# Interface mutations in a minibinder against DVU_3309

The target is the GIY-YIG domain of the UPF0213 protein DVU_3309 from Nitratidesulfovibrio vulgaris. Its site is a largely hydrophobic surface formed by β-strands, a loop and an adjoining helix.

Target sequence: EVWFVYLLRCADGTLYCGVTNNIERRLTQHHRGRGARYTRGRAPFILLGHAPFPGRGEAQRVEYRIKRQPTDQKLA

Starting binder, 69 residues: NPPTEEQKERAIRLLQELIRLAAANPDKPPSEEIIEVIAELISGIENGKLSDDFLNDISDKVEELKKQQ

The two are predicted to dock like this:
């Protein structure tokens, strides 16, 4: 089953990364305020794009790499 | 210095191009190299580190990845 990693640009300019096996359904959920806690209240969303992966686990590993910051963060 | 609106727009265009390359072959997952460049650019966007030197480096990587298509 094909899974997608996708990127959204939220109304406040921030980026959201997620995974799904159904892009259209997931976008509808985000626009209706049912997508994710981080995106609640940040509509409208612009889909920047998505890419396919051969399974959920592979997509989730890529999502993790994209979302994670280095553990040794510098204070500004 | 915070990034200019031009630098932010350039970063988004480069990101969209990378995503397009990542999705170019629906039968295969994107290469690890494309994923790493996407992650690097997203980090730059989120941390506000979008200097022209950084964006030029990303652009060079995008052009090299296009040759691998």
């Amino acid at each position: 089953e094909v899974w997608f990693v996708y990127l959204l640009r939220c109304a406040d300019g921030t980026l959201y990364c997620g995974v799904t096996n159904n892009i259209e359904r997931r976008l509808t959920q985000h626009h209706r305020g049912r997508g994710a806690r981080y995106t609640r209240g940040r509509a409208p969303f612009i889909l920047l794009g998505h890419a396919p992966f051969p399974g959920r686990g592979e997509a989730q590993r890529v999502e993790y790499r994209i979302k994670r910051q280095p553990t040794d963060q510098k204070l500004a | 210095n915070p990034p200019t609106e031009e630098q932010k727009e350039r970063a988004i265009r480069l990101l969209q191009e990378l995503i397009r390359l990542a999705a170019a072959n629906p039968d295969k997952p994107p290469s690890e190299e494309i994923i790493e460049v996407i992650a690097e650019l997203i980090s730059g966007i989120e941390n506000g580190k979008l200097s022209d030197d950084f964006l030029n480096d990303i652009s060079d990587k995008v052009e090299e990845l296009k040759k691998q298509q």

Binder helix 1 lies against the target's strands, the following loop covers target F53 and P54, and helix 2 runs from target V62 and R65 to target L15. All structures and binding outcomes here are computed predictions, not measurements. Each mutant is built on and compared with the working design, the best binder so far. Residues belong to the binder unless marked as the target's.

## 1. I19L

I19, in helix 1, rests against target L7, L48, G49 and H50. When I19L is applied, binding is predicted to strengthen greatly, and the mutant becomes the working design. L19 keeps these contacts except target H50. Elsewhere, E9 forms a salt bridge with target R9, P30 reaches target A51, and I42 meets target I66. Removing isoleucine's β-branch may let the helix seat better.

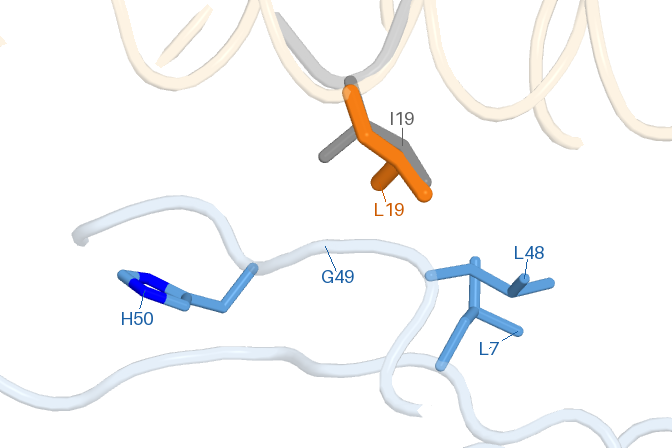
I19L, with the old side chain gray, the new one orange, and target L7, L48, G49 and H50 blue. In every panel, a dashed line is a polar contact in that particular model; the text follows the consensus of the predictions, so the two can differ.

## 2. L19W, E46D

L19 contacts target L7, L48 and G49, while E46, in helix 2, grazes target L15 and P70. The predicted verdict on this pair is much worse binding. The binder shifts, with W19 against target V5, L7, A51 and I66. D46 hydrogen-bonds to the backbone of target L15 but lies near target D72. Indole bulk, charge repulsion or both could be responsible.

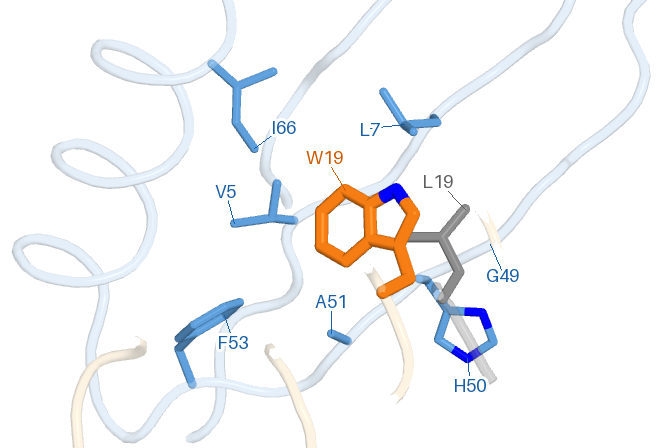
L19W among target V5, L7, A51, F53 and I66.

## 3. E9W, I45L

E9, in helix 1, pairs with target R9, and I45, in helix 2, leans on target L15. These mutations yield a binder expected to grip far less firmly. W9 finds no lasting partner, L45 only brushes target L15, and I12 and Q16 lose their packing. New contacts, including an E32 salt bridge to target R61, apparently cannot compensate.

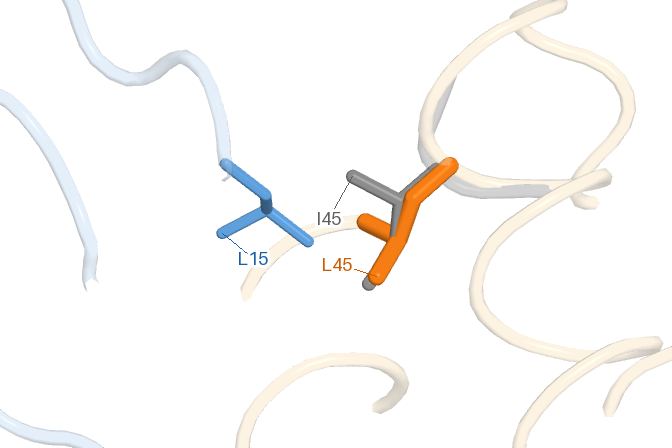
I45L beside target L15.

## 4. Q16M, P30Y, S43Y

Here the mutations replace Q16, which lies against target L48, P30, which covers target A51 and F53, and S43, which skims target Q69 and P70. Computed binding is sharply diminished. The mutant cannot be placed reliably on the target, so contacts offer no explanation.

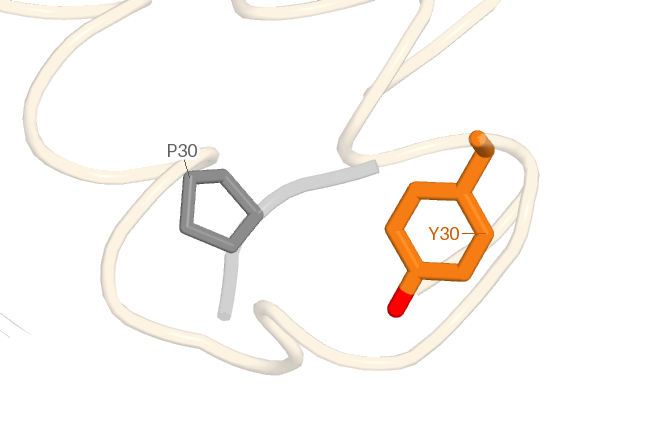
P30Y, with the earlier binder superimposed on the mutant's pose.

## 5. A23Y, E46S, N47Y

A23 lightly touches target H50 and P52, E46 grazes target L15 and P70, and N47 has no stable contact. With all three replaced, predicted engagement falls far below that of the working design. No dependable binding geometry emerges. Tyrosine may be too large for alanine's place in helix 1, but the mutations are not separated.

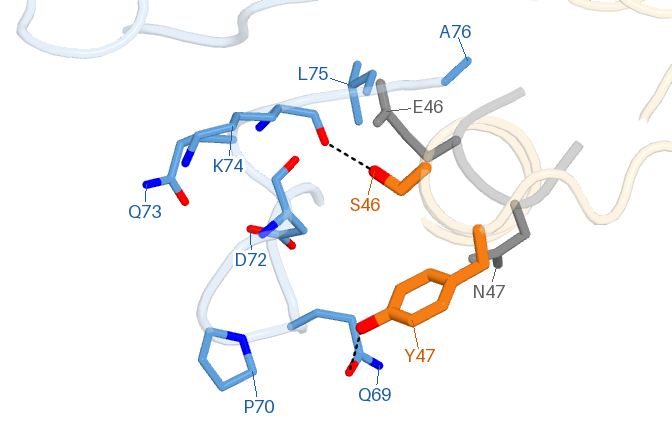
E46S and N47Y near target Q69, P70 and D72 to A76.

## 6. P30Y

The change is P30Y alone, at the loop residue covering target A51 and F53. The modelled hold is far looser, and the binder's placement is uncertain. This mutation could therefore suffice to explain mutant 4, although its companions there are not shown to be harmless. Proline's ring restricts the backbone and probably shapes the loop for this surface.

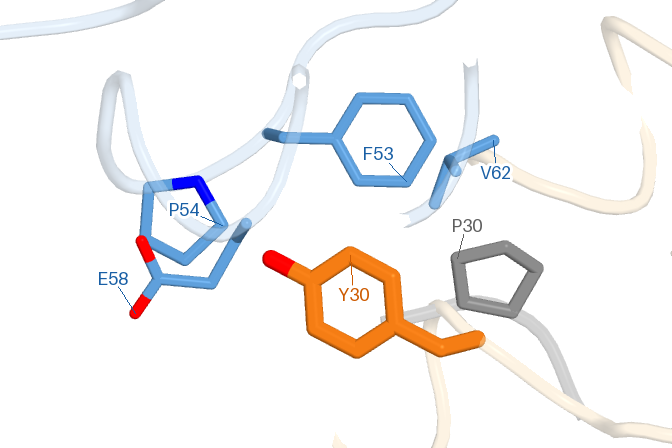
P30Y with target F53, P54, E58 and V62, the earlier binder superimposed on the mutant's pose.

## 7. Q16K

Q16, in helix 1, lies against target L48. With Q16K, binding is expected to weaken severely. The complex is too uncertain for its contacts to be read. One possibility is that a charged amine tolerates this hydrophobic neighbour less well than a neutral amide does.

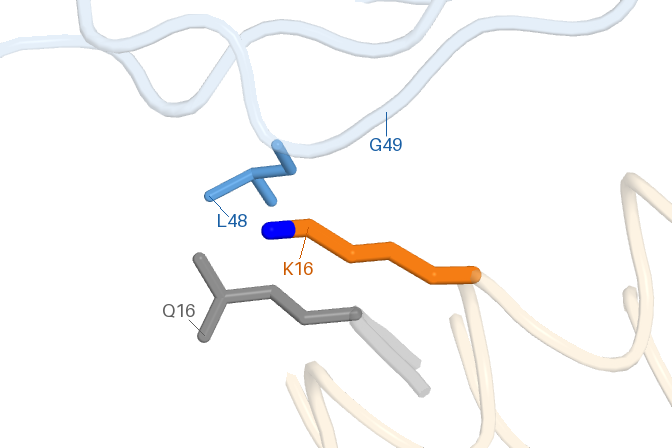
Q16K beside target L48 and G49.

## 8. P30S

P30S puts a small polar residue where proline meets target A51 and F53. Predicted binding worsens. S30 makes no persistent contact and the binder shifts, gaining a hydrogen bond from Q16 to the backbone of target H50 but losing the E9 salt bridge and I12 packing. Since serine and tyrosine both fall short, excess bulk alone seems unlikely to explain this position's sensitivity.

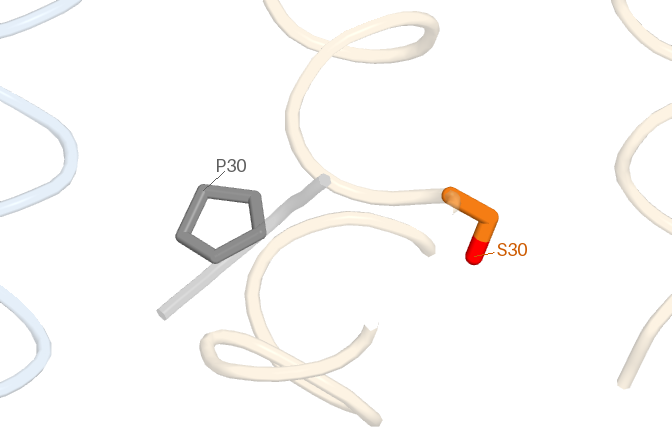
P30S, with the earlier binder superimposed on the mutant's pose.

## 9. E9D, A22S, P30M

E9 pairs with target R9, A22 brushes target A51 and P52, and P30 covers target A51 and F53. Replacing them yields a much weaker predicted grip. D9 loses the salt bridge, perhaps because aspartate is shorter, and S22 remains marginal. M30 retains target F53 but not A51, while P29 leaves target P54, consistent with a disturbed loop.

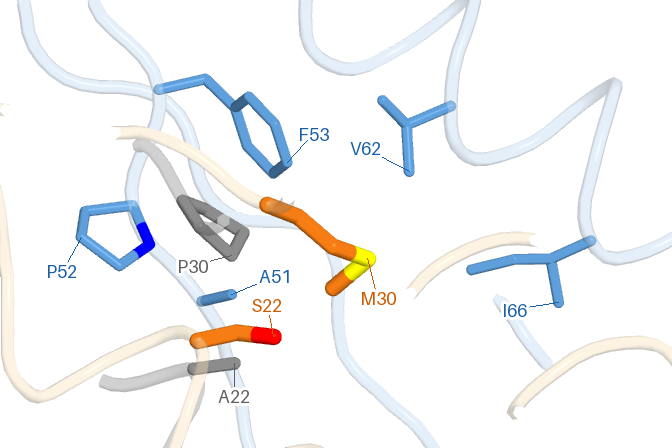
P30M and A22S near target A51, P52 and F53.

## 10. L19I, P29I, I45M

This mutant alters L19, on target L7, L48 and G49, together with P29, on target F53 and P54, and I45, on target L15. Computed binding is greatly diminished, and no trustworthy arrangement is found. Undoing the first mutation plausibly contributes, but the costs of the other changes are unknown.

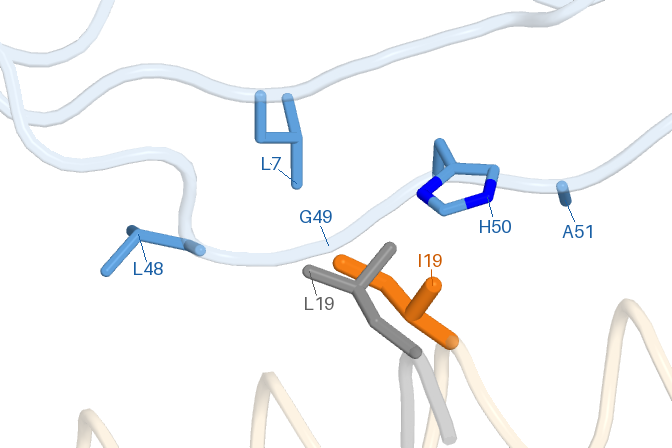
L19I with target L7 and L48 to A51.

## 11. I35V

I35, in helix 2, sits against target F53 and V62. Predicted engagement with I35V is comparable to that of the working design, which keeps isoleucine. V35 touches the same residues, and S43 gains a hydrogen bond to target R68. Isoleucine's extra carbon appears dispensable.

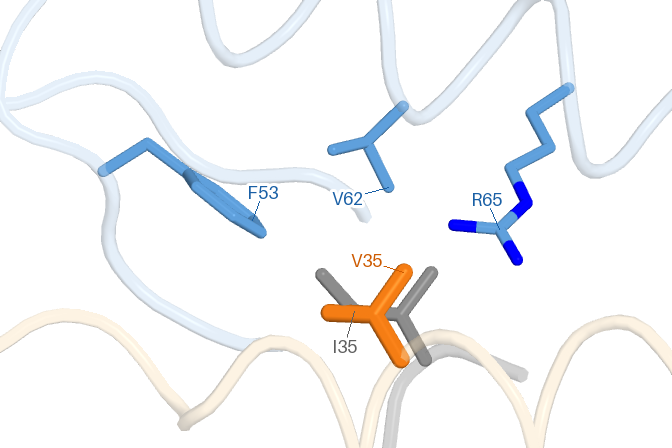
I35V with target F53, V62 and R65.

## 12. I42F, N47Q

Both changes lie in helix 2, where I42 contacts target L7, L15 and I66 and N47 has no lasting partner. The modelled hold is tighter, and both mutations enter the working design. F42 keeps isoleucine's contacts and adds target C17, while E46 gains a hydrogen bond to the backbone of target L15. Q47 remains unengaged. The ring may fill this hydrophobic patch more completely, although its effect is not isolated.

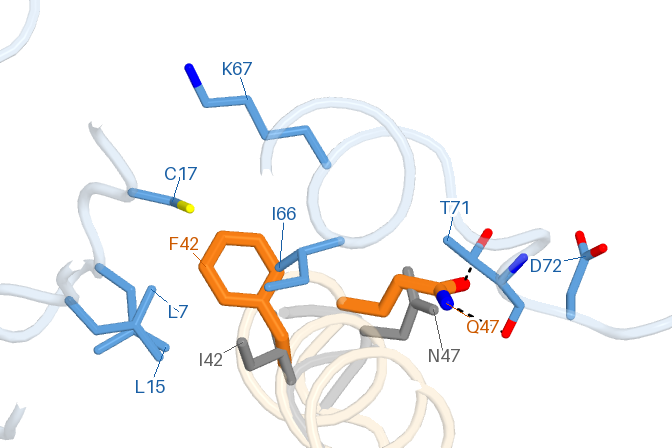
I42F and N47Q with target L7, L15, C17, I66 and K67.

## 13. A22W, I35W

A22 brushes target A51 and P52, and I35 rests on target F53 and V62. When both become tryptophan, binding is predicted to weaken drastically. The binder has no well-defined placement. Crowding is a reasonable guess, since both indoles replace much smaller groups already near the target.

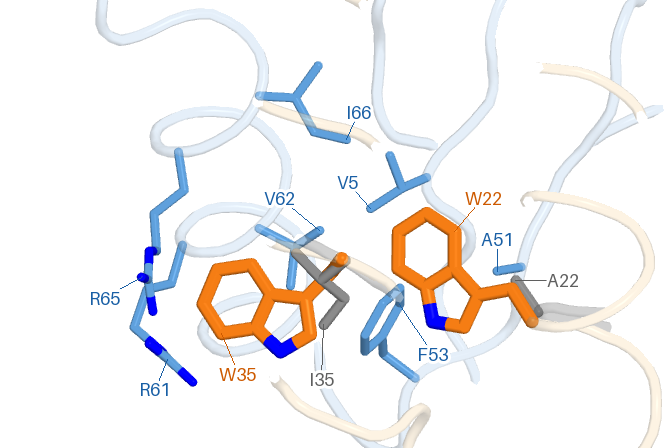
A22W and I35W near target A51, F53, V62, R65 and I66.

## 14. E46K

E46 now hydrogen-bonds to the backbone of target L15. With E46K, predicted binding stays about steady, and the mutation is not retained. K46 gives up that bond and only skims target K67, suggesting that neither the bond nor the negative charge contributes much.

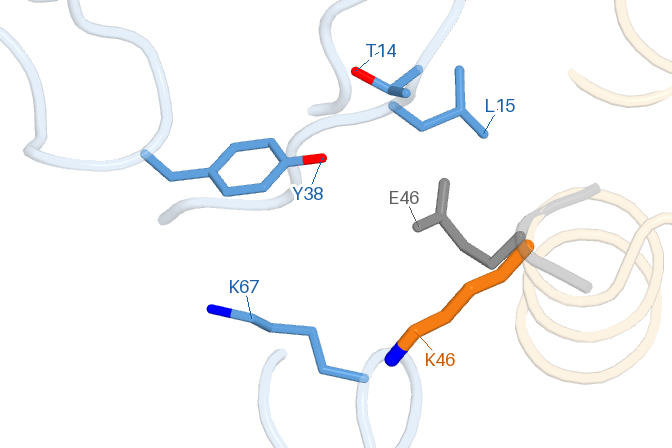
E46K with target T14, L15, Y38 and K67.

## 15. E36D, F42I

E36 lightly touches target R65, while F42 nestles among target L7, L15, C17 and I66. The mutations yield a binder expected to grip less firmly. D36 forms a salt bridge with target R65, but I42 reaches only target L7 and L15, and helix 1 loses contacts with target L7, R9 and L48. This fits a preference for phenylalanine, though a cost from E36D cannot be excluded.

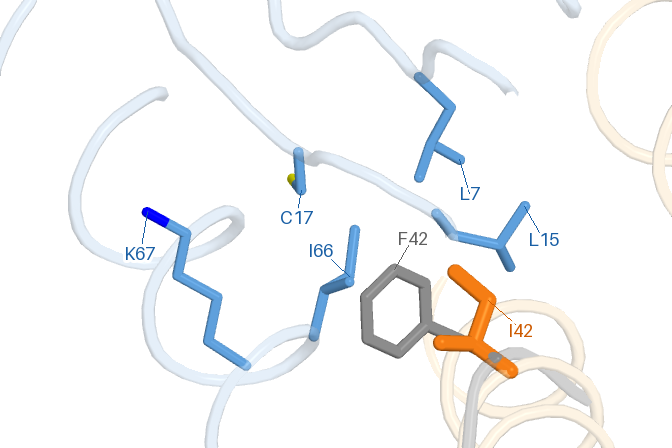
F42I among target L7, L15, C17, I66 and K67.

## 16. L19F, I45Y, Q47N

Here the mutations affect L19, on target L7, L48 and G49, I45, on target L15, and the unengaged Q47. Computed binding is enhanced, and all three are carried forward. F19 spans target L7, G49, H50 and A51. Y45 stays against target L15 and hydrogen-bonds to the backbone of target G13, while N47 grazes target Q69. Broader aromatic packing and the new bond may together outweigh the loss of E46's hydrogen bond and of P30's contact with target A51.

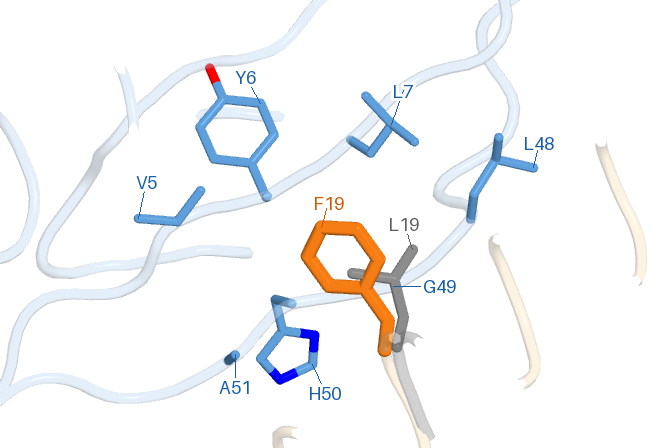
L19F with target V5 to L7 and L48 to A51.

## 17. V37M, Y45V, E46K

In helix 2, V37 has no stable contact, Y45 engages target G13 and L15, and E46 brushes target L15. With these mutations, predicted engagement is reduced, so the working design stands. V45 still meets target L15 but lacks the hydrogen bond, M37 stays unengaged, and K46 skims target Q69. P29 and I35 both lose target F53. Because E46K was roughly neutral earlier, removal of tyrosine is the likeliest cause, though an unproven one.

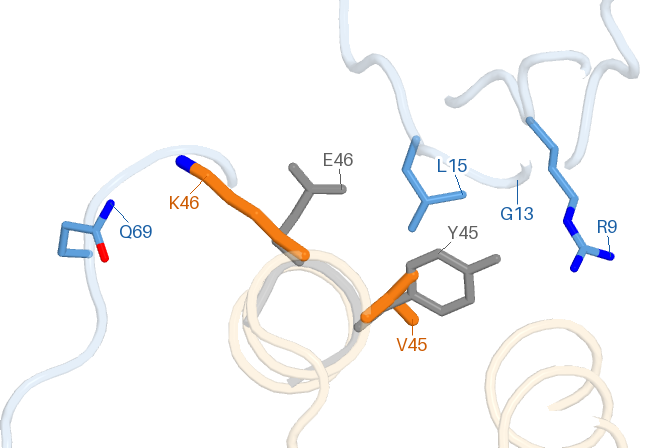
Y45V and E46K with target R9, G13, L15 and Q69.

## What the target wants from a binder

The best design is mutant 16, which differs from the start by I19F, I42F and I45Y. It is predicted to bind far better than the start, with a confidently modelled interface.

Final binder: NPPTEEQKERAIRLLQELFRLAAANPDKPPSEEIIEVIAELFSGYENGKLSDDFLNDISDKVEELKKQQ

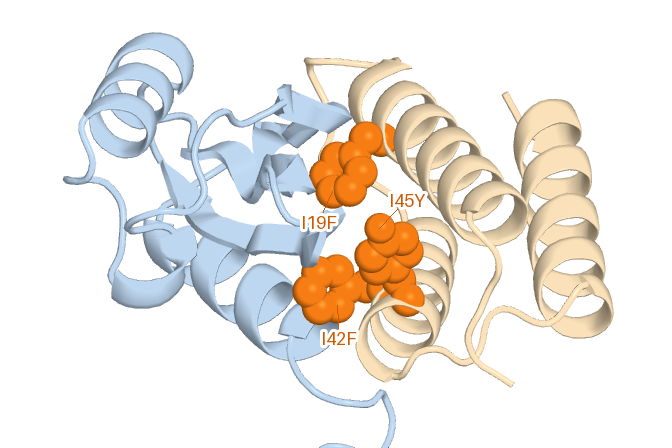
The final complex, with the target pale blue, the binder pale orange, and side chains that differ from the start as orange spheres.

The predictions favor a hydrophobic core in which F19 covers target L7 and G49 to A51, and F42 sits among target L7, L15, C17 and I66. Beside them, position 45 appears to suit tyrosine, which can both pack and hydrogen-bond. Each aromatic arrived with other mutations, so the only isolated gain is leucine over isoleucine at 19.

Around this core, the predictions favor proline at 30 against target F53, glutamine over lysine at 16, and isoleucine or valine at 35. Binder I12, L15, P29, I38 and A39 complete the packing. Glutamates supply the salt bridges, E9 to target R9 and E32 and E36 to target R65, while position 46 tolerates lysine.

The clearest changes to avoid are replacing P30 and placing lysine at 16. Tryptophan at 19, 22 or 35, loss of E9, and reversal of the aromatic substitutions at 42 or 45 also accompany weaker predicted binding, though only combined mutants test them.